Engineer: Which surface does this nanobody cover on its target, a DUF2267 domain-containing protein from the Mycobacterium simiae complex?

Target: MRYEEFISSVAERSGLFEGDAVAVTRATLTTLAERISGGEARDLAAQLPSPLQDALLPTDEEAEAFSFDEFVNRVAERSGRDTEAAEAAVNAVMATIRDAVTEGEFDNLLSQLPTEFQRLGAQ

Starting nanobody: QVQLQESGGGLVQPGGSLRLSCAASGSIGDNDWMGWYRQAPGKQREPVAISNMLGRTKYAEPVKGRFTISRDNAQNKVYLQMNSLKPEDTAVYYCWLLNFEYELQSWGQGTQVTVSS

In silico complex, binder last:
């Protein structure tokens, strides 16, 4: 999936303008990089458009074990949105990731995330 | 990389009109977006209207039917025609560019629009 297609898909799914879709996409990927292992972050990044890969650069190899609610709070703060809007944006980004990567990669990603993501990413 | 120069802001009466202009220096791709965001005192910056080189446009709900975005692609300019202005349109208006090839967002310096009797 090309970068323009990724951002346009996030914008369409979320109802956001493209500039805001870029912001929420990067906020979500940065938060994913903290929540998943360094190995999974690198595997995921390898299947995403090149301009987004640096948002998944891990600072540590070990994942932080925080809840779905904390994930959404970090995205909200990083994107300047309230938590309801941030959750909707996370859903849009996760659905776009599902379309962009192999089924096996998406299953590996979900296996490291809180169970709330399994419901959201399937939609 | 890409620089944006804005003009056309000012003071206008309710029901009046203004036209904002923004010129971009540098190369603009077909899927790149240009347009306008605004920020009122004490509020978050919000989108107003955006357009790409292929003629796709998006408008924020509060401005639909009153504002029109247009482009001069030969000169890399974008315009915002603002009609039927209301006091709630008072804000700093920023030209904005999203360049997908270089993954750059660029912002203008902002131009003040004040709608007041």
């Amino acid at each position: 999936m090309r970068y323009e297609e990724f951002i346009s898909s996030v914008a369409e799914r979320s109802g956001l303008f493209e500039g805001d879709a870029v912001a929420v996409t990067r906020a979500t990927l940065t938060t994913l990089a903290e929540r998943i292992s360094g190995g999974e972050a690198r595997d995921l990044a390898a299947q995403l458009p090149s301009p987004l890969q640096d948002a998944l650069l891990p600072t540590d190899e070990e994942a932080e074990a925080f809840s779905f609610d904390e994930f959404v709070n970090r995205v909200a703060e990083r994107s300047g949105r309230d938590t309801e809007a941030a959750e909707a944006a996370v859903n849009a980004v996760m659905a776009t990731i599902r379309d962009a990567v192999t089924e096996g990669e998406f299953d590996n990603l979900l296996s490291q995330l809180p169970t709330e993501f399994q419901r959201l990413g399937a939609q | 990389q890409v620089q944006l120069q804005e003009s056309g802001g000012g003071l206008v009466q309710p029901g009046g009109s203004l036209r904002l202009s923004c010129a971009a220096s540098g190369s603009i791709g077909d899927n790149d977006w240009m347009g306008w965001y605004r920020q009122a005192p004490g509020k978050q910056r919000e989108p107003v209207a955006i357009s790409n080189m292929l003629g796709r446009t998006k408008y924020a709900e509060p401005v639909k039917g009153r504002f029109t975005i247009s482009r001069d692609n030969a000169q890399n300019k974008v315009y915002l025609q603002m009609n039927s202005l209301k006091p709630e349109d008072t804000a700093v208006y920023y030209c904005w560019l999203l360049n997908f090839e270089y993954e750059l967002q660029s912002w203008g310096q902002g131009t003040q629009v004040t709608v007041s009797s």

Analyst: Numbering each chain sequentially, it covers the target's helical Tyr3, Glu4, Ile7, Glu18, Gly19, Val22 and Pro51, plus loop residue Phe17. Structures and binding effects alike are computed, not measured, and may be mistaken.

Engineer: How does the nanobody variant L98I/F100V/E103D compare with the start in affinity?

Analyst: It is predicted to fall far short. In CDR3, Leu98 meets target Glu18 and Val22, Phe100 covers Tyr3, Glu4 and Ile7, and Glu103 touches Tyr3 and Pro51 while pairing with Arg26. The variant has no reliable placement, perhaps because shorter or rebranched side chains fit poorly.

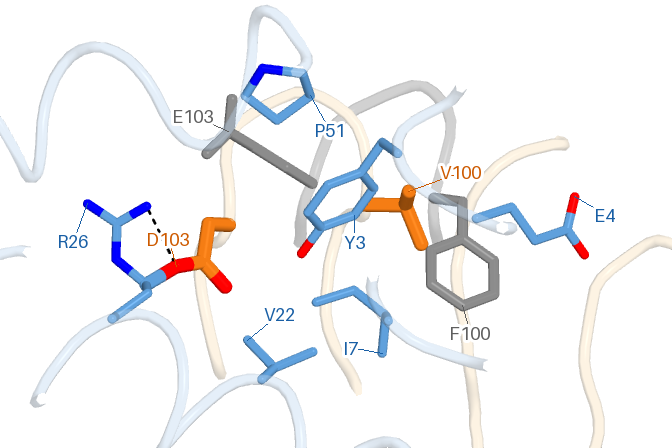
E103D and F100V near target Tyr3, Ile7 and Arg26, with old side chains gray, new ones orange and target residues blue. Each close-up shows one of several predicted models, with close polar atoms joined by dashes; the text goes by what most predictions agree on, which may be fewer bonds.

Engineer: Which way does affinity move with N31E/L98A/F100Y?

Analyst: Sharply downward in the prediction, with no dependable pose. Asn31 in CDR1 touches target Glu4, which could repel a glutamate. Alanine also removes most of Leu98, and tyrosine adds a polar tip to Phe100.

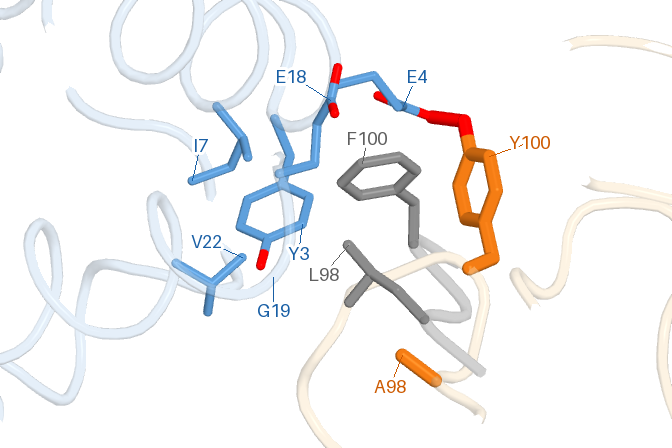
F100Y and L98A near target Tyr3, Ile7, Glu18 and Val22.

Engineer: Would Y59F/W96G/L98A tighten or loosen the grip?

Analyst: Loosen it greatly, the model suggests, leaving the pose uncertain. Tyr59 in CDR2 only grazes target Phe17, but CDR3's Trp96 lies against Gly19. Stripping that ring and trimming Leu98 probably hollows out the interface.

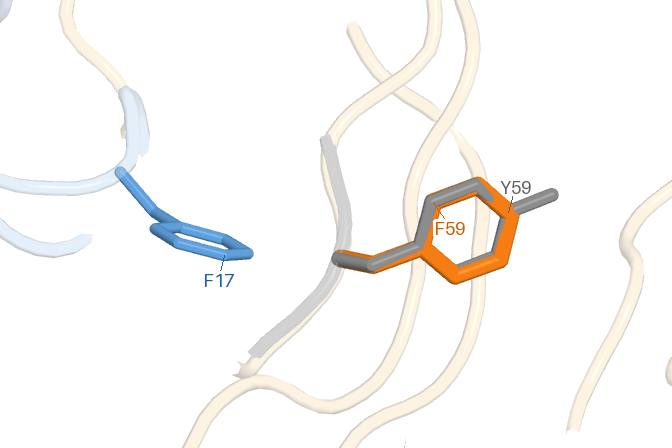
Y59F beside target Phe17, overlaid on the earlier pose.

Engineer: Would you keep or drop W33Y/I50F/W96S?

Analyst: Drop it; predicted binding suffers badly, and no clear pose emerges. Trp33 in CDR1 rests against target Glu18, and Ile50 in CDR2 against Phe17. Both tryptophans shrink while position 50 grows, so the blame can't be assigned.

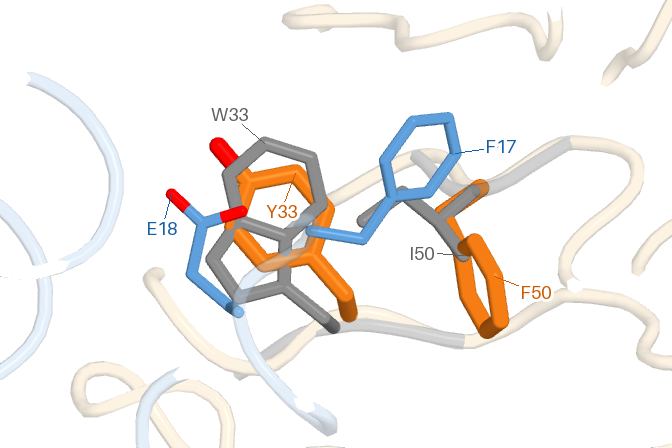
I50F and W33Y by target Phe17 and Glu18, overlaid on the earlier pose.

Engineer: Is W33H/I50E/E103V stronger or weaker?

Analyst: Weaker, as modelled, and its placement is unreliable. It shrinks the ring beside target Glu18, puts a charge by hydrophobic Phe17 and removes the acid that pairs with Arg26. Any could contribute.

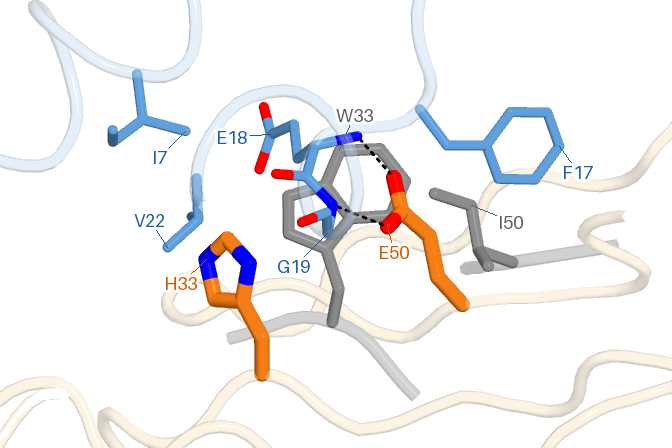
I50E and W33H near target Phe17, Glu18 and Val22.

Engineer: Does M53Q/T57I/E103A do anything to binding?

Analyst: Yes, it is predicted to weaken it greatly, with no settled pose. CDR2's Met53 and Thr57 have no steady target contact. Losing Glu103's salt bridge might matter, but the swaps aren't separated.

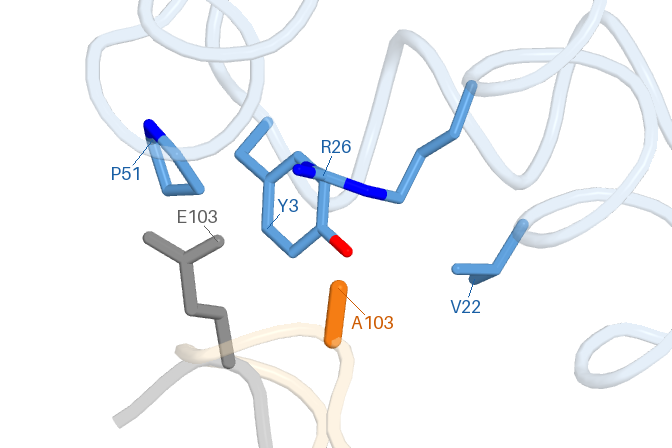
E103A near target Tyr3, Arg26 and Pro51.

Engineer: How does I50W alone compare with the baseline, still our starting design?

Analyst: Its computed affinity falls far below, and it finds no convincing pose. Ile50 shares target Phe17 with the nanobody's Pro47 and Lys58, so I infer that tryptophan is too bulky there.

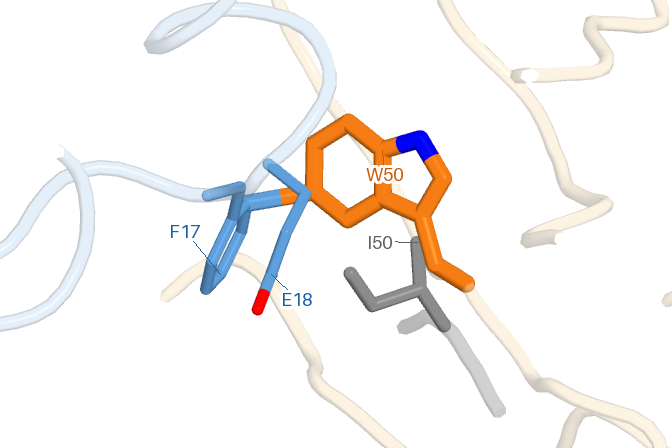
I50W beside target Phe17 and Glu18.

Engineer: Where does affinity go with W33I/I50L/F100R?

Analyst: Steeply down, by prediction, without a trustworthy pose. Arginine might seem suited to target Glu4, but it replaces the ring covering Tyr3 and Ile7. The contacts with Glu18 and Phe17 are also disturbed, which obscures the cause.

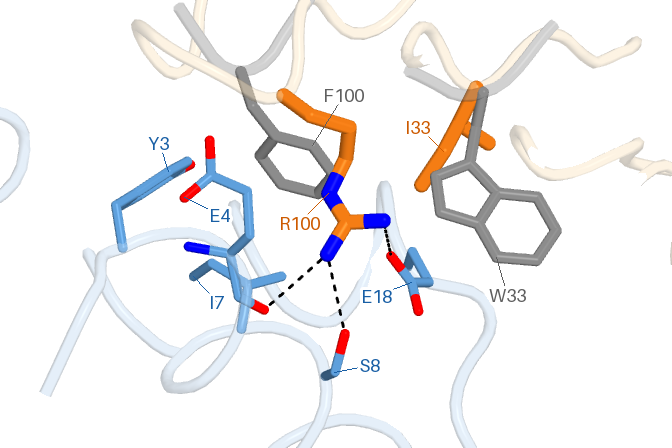
F100R and W33I near target Tyr3, Glu4, Ile7 and Glu18.

Engineer: Would E103L tighten or loosen the hold?

Analyst: I expect a much looser hold, and the pose is unresolved. Leucine can't pair with target Arg26, and its branched bulk may fit badly near Tyr3 and Pro51. This swap can't distinguish charge from shape.

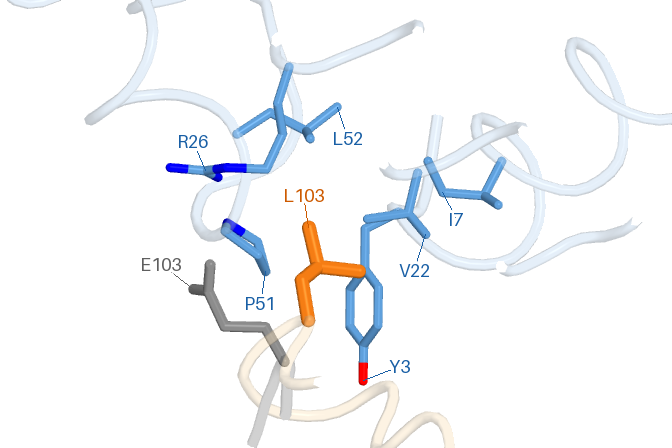
E103L near target Tyr3, Arg26 and Pro51.

Engineer: Keep or drop N31Y?

Analyst: Either way; predicted binding hardly shifts. Tyrosine touches target Glu4 as asparagine does, suggesting room for different neutral side chains. The baseline keeps Asn31.

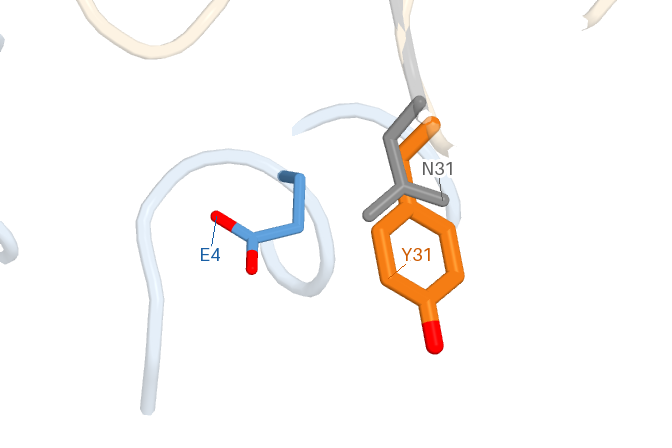
N31Y beside target Glu4.

Engineer: Stronger or weaker with M53Q/W96Y/Y102L?

Analyst: Stronger in the prediction, so this becomes the baseline. Tyr96 keeps the contact with target Gly19, while positions 53 and 102 make no steady contact before or after. The nanobody's framework Tyr37 now touches and hydrogen-bonds to target Asp20. The smaller ring at 96 may allow that, though three swaps share the result.

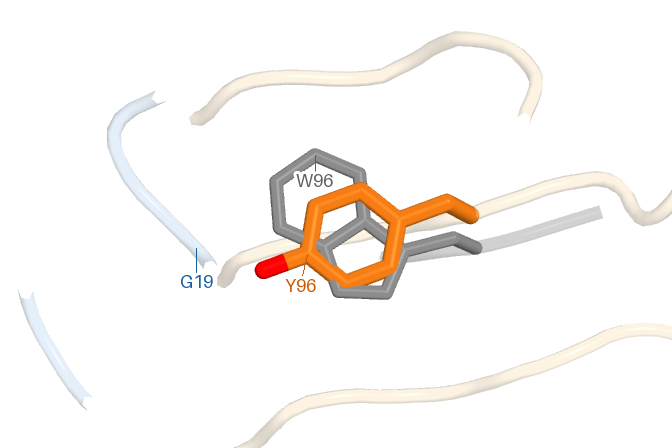
W96Y beside target Gly19.

Engineer: Does F100K/E103I/Q105R affect binding?

Analyst: Yes, modelled binding weakens severely and the pose becomes uncertain. In this baseline, Glu103 touches only target Pro51, without the salt bridge, and CDR3's Gln105 skims Gly19 and Val22. Trading Phe100's ring for a charge beside target Ile7 is one plausible cause.

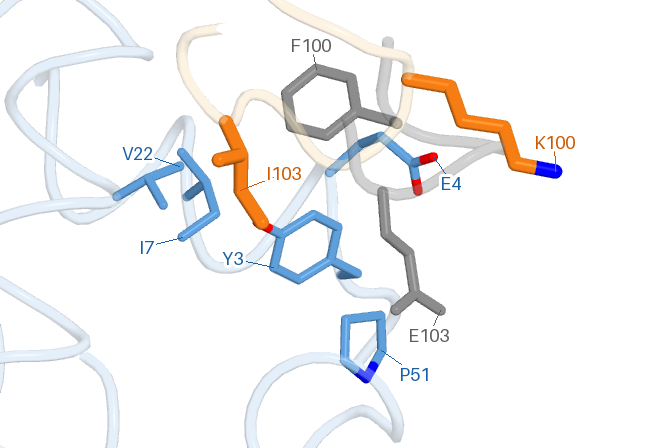
F100K and E103I near target Tyr3, Ile7 and Pro51.

Engineer: How does L98Y/F100H/E101N measure up?

Analyst: It is predicted to trail far behind, in a shifted pose. Tyr98 keeps target Glu18 but trades Val22 for Gly19. His100 leaves Tyr3, Glu4 and Ile7 to hydrogen-bond with Glu18, and position 101 remains without steady contact. The nanobody also loses Lys58's salt bridge to Glu18, Tyr96's contact with Gly19 and Glu103's with Pro51. The new bond apparently can't repay that.

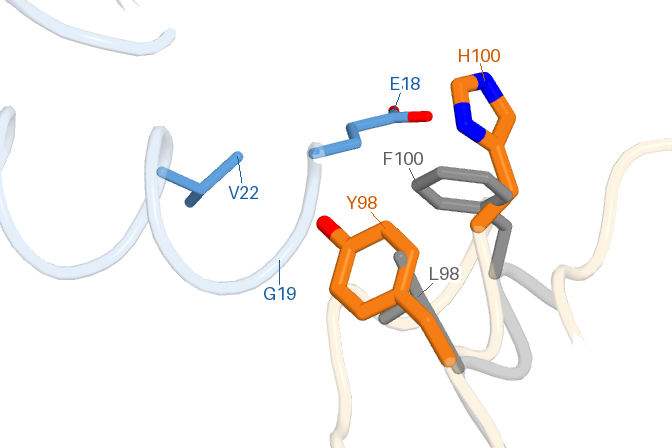
L98Y and F100H near target Glu18, Gly19 and Val22, with the old binder overlaid on the new pose.

Engineer: Which direction does N99S take affinity?

Analyst: Upward, as computed, and Ser99 joins the baseline. Neither side chain steadily touches the target, so contacts don't explain it. Sitting between Leu98 and Phe100, serine might favor a useful CDR3 shape.

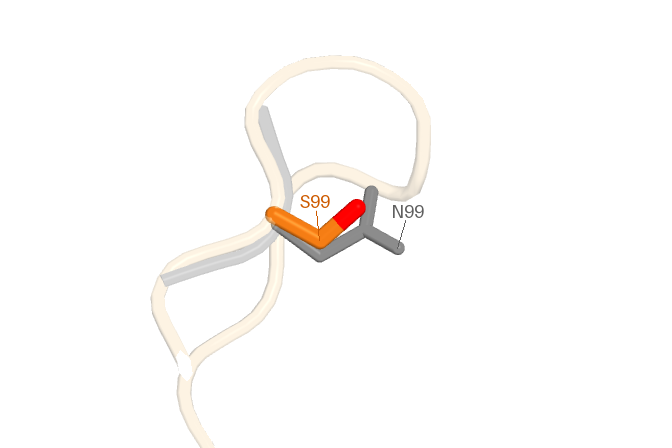
N99S, with no target residue close enough to draw.

Engineer: Does I28V/N31T/E103A tighten or loosen the grip?

Analyst: It is predicted to tighten it, and all three carry forward. CDR1's position 28 still has no steady contact, Thr31 retains target Glu4, and Ala103 retains Pro51. That doesn't reveal which swap helps, but this baseline evidently needs no acid at 103.

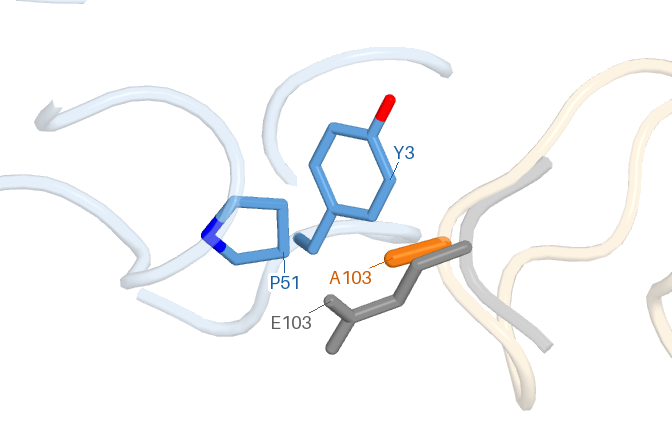
E103A near target Tyr3 and Pro51.

Engineer: Would you keep Q105Y?

Analyst: Drop it; expected binding suffers heavily. Glutamine brushes target Gly19 and Val22, whereas tyrosine makes no steady contact. So slight a contact hardly explains the loss, though the ring may be awkward to accommodate.

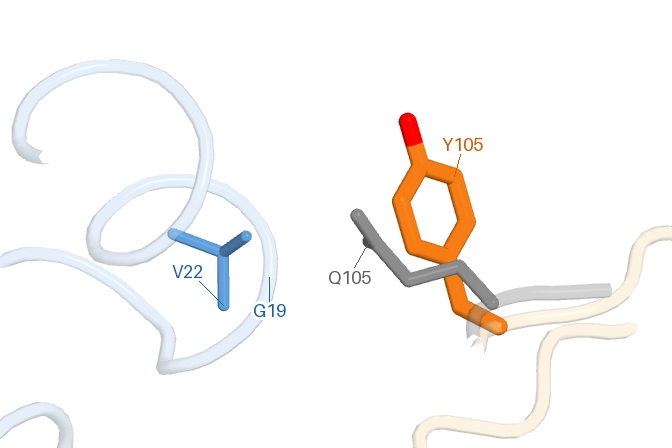
Q105Y near target Gly19 and Val22.

Engineer: And D30E/Y96W/L104E, stronger or weaker?

Analyst: Neither; the prediction is about equal, so the baseline stands. Positions 30 and 104 have no steady contact either way. Trp96 still meets target Gly19, and Ala103 gains Tyr3, but Tyr37 loses its hold on Asp20. That fits the idea that tyrosine at 96 permits the hydrogen bond, while suggesting the bond is dispensable.

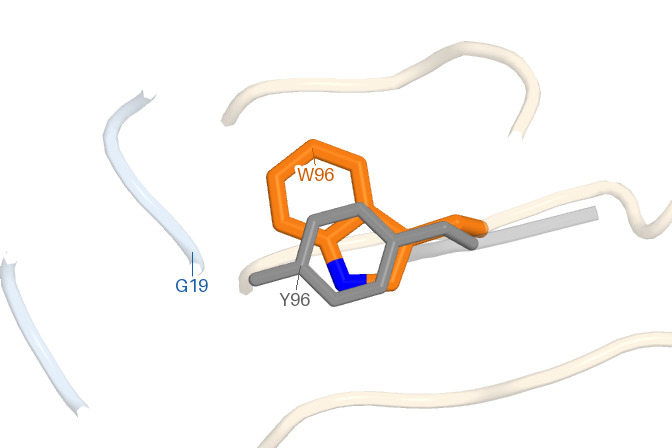
Y96W beside target Gly19.

Engineer: Does L98M/F100D/Q105Y change binding?

Analyst: Yes, it greatly weakens predicted binding and leaves no credible pose. Phe100 by now also touches target Glu18, so aspartate would sit between that acid and Glu4. Methionine alters the contact with Val22, and Q105Y is already costly alone.

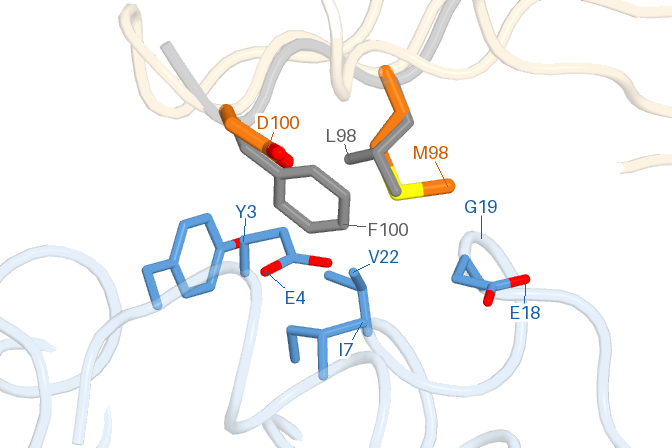
F100D and L98M near target Glu4, Ile7, Glu18 and Val22, overlaid on the earlier pose.

Engineer: Which design comes out best overall?

Analyst: The one carrying I28V/N31T/M53Q/W96Y/N99S/Y102L/E103A. It is predicted to bind far better than the start, with a confidently modelled interface.

Final nanobody: QVQLQESGGGLVQPGGSLRLSCAASGSVGDTDWMGWYRQAPGKQREPVAISNQLGRTKYAEPVKGRFTISRDNAQNKVYLQMNSLKPEDTAVYYCYLLSFELALQSWGQGTQVTVSS

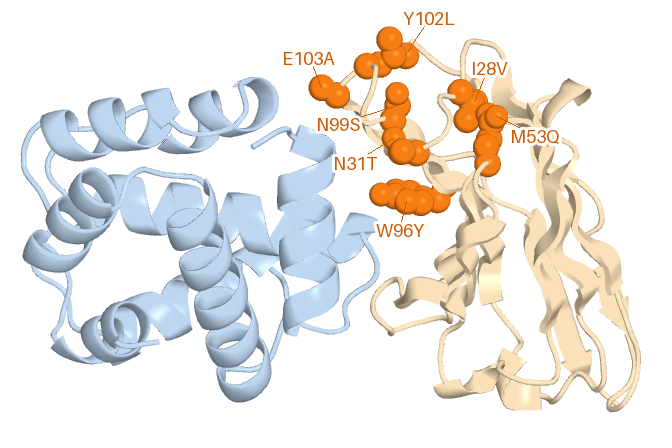
The final complex, with the target pale blue, the binder pale orange and the changed side chains as orange spheres.

Engineer: So what does this target want from a binder?

Analyst: The predictions favor keeping Phe100 over target Tyr3, Glu4 and Ile7, Leu98 against Glu18 and Val22, and Trp33 beside Glu18. Every variant changing them fares worse, though always with other swaps present. Target Phe17 suits the compact, hydrophobic Pro47 and Ile50, with Lys58 alongside pairing with Glu18.

They also favor an aromatic ring at 96 over target Gly19, with tyrosine accompanying Tyr37's hydrogen bond to Asp20. Serine is preferred to asparagine at 99, a neutral side chain fits at 31, and alanine suffices at 103 in the improved design. They argue against tryptophan at 50, leucine at 103, tyrosine at 105 and, less directly, a charge at 100 or a tiny side chain at 96 or 98.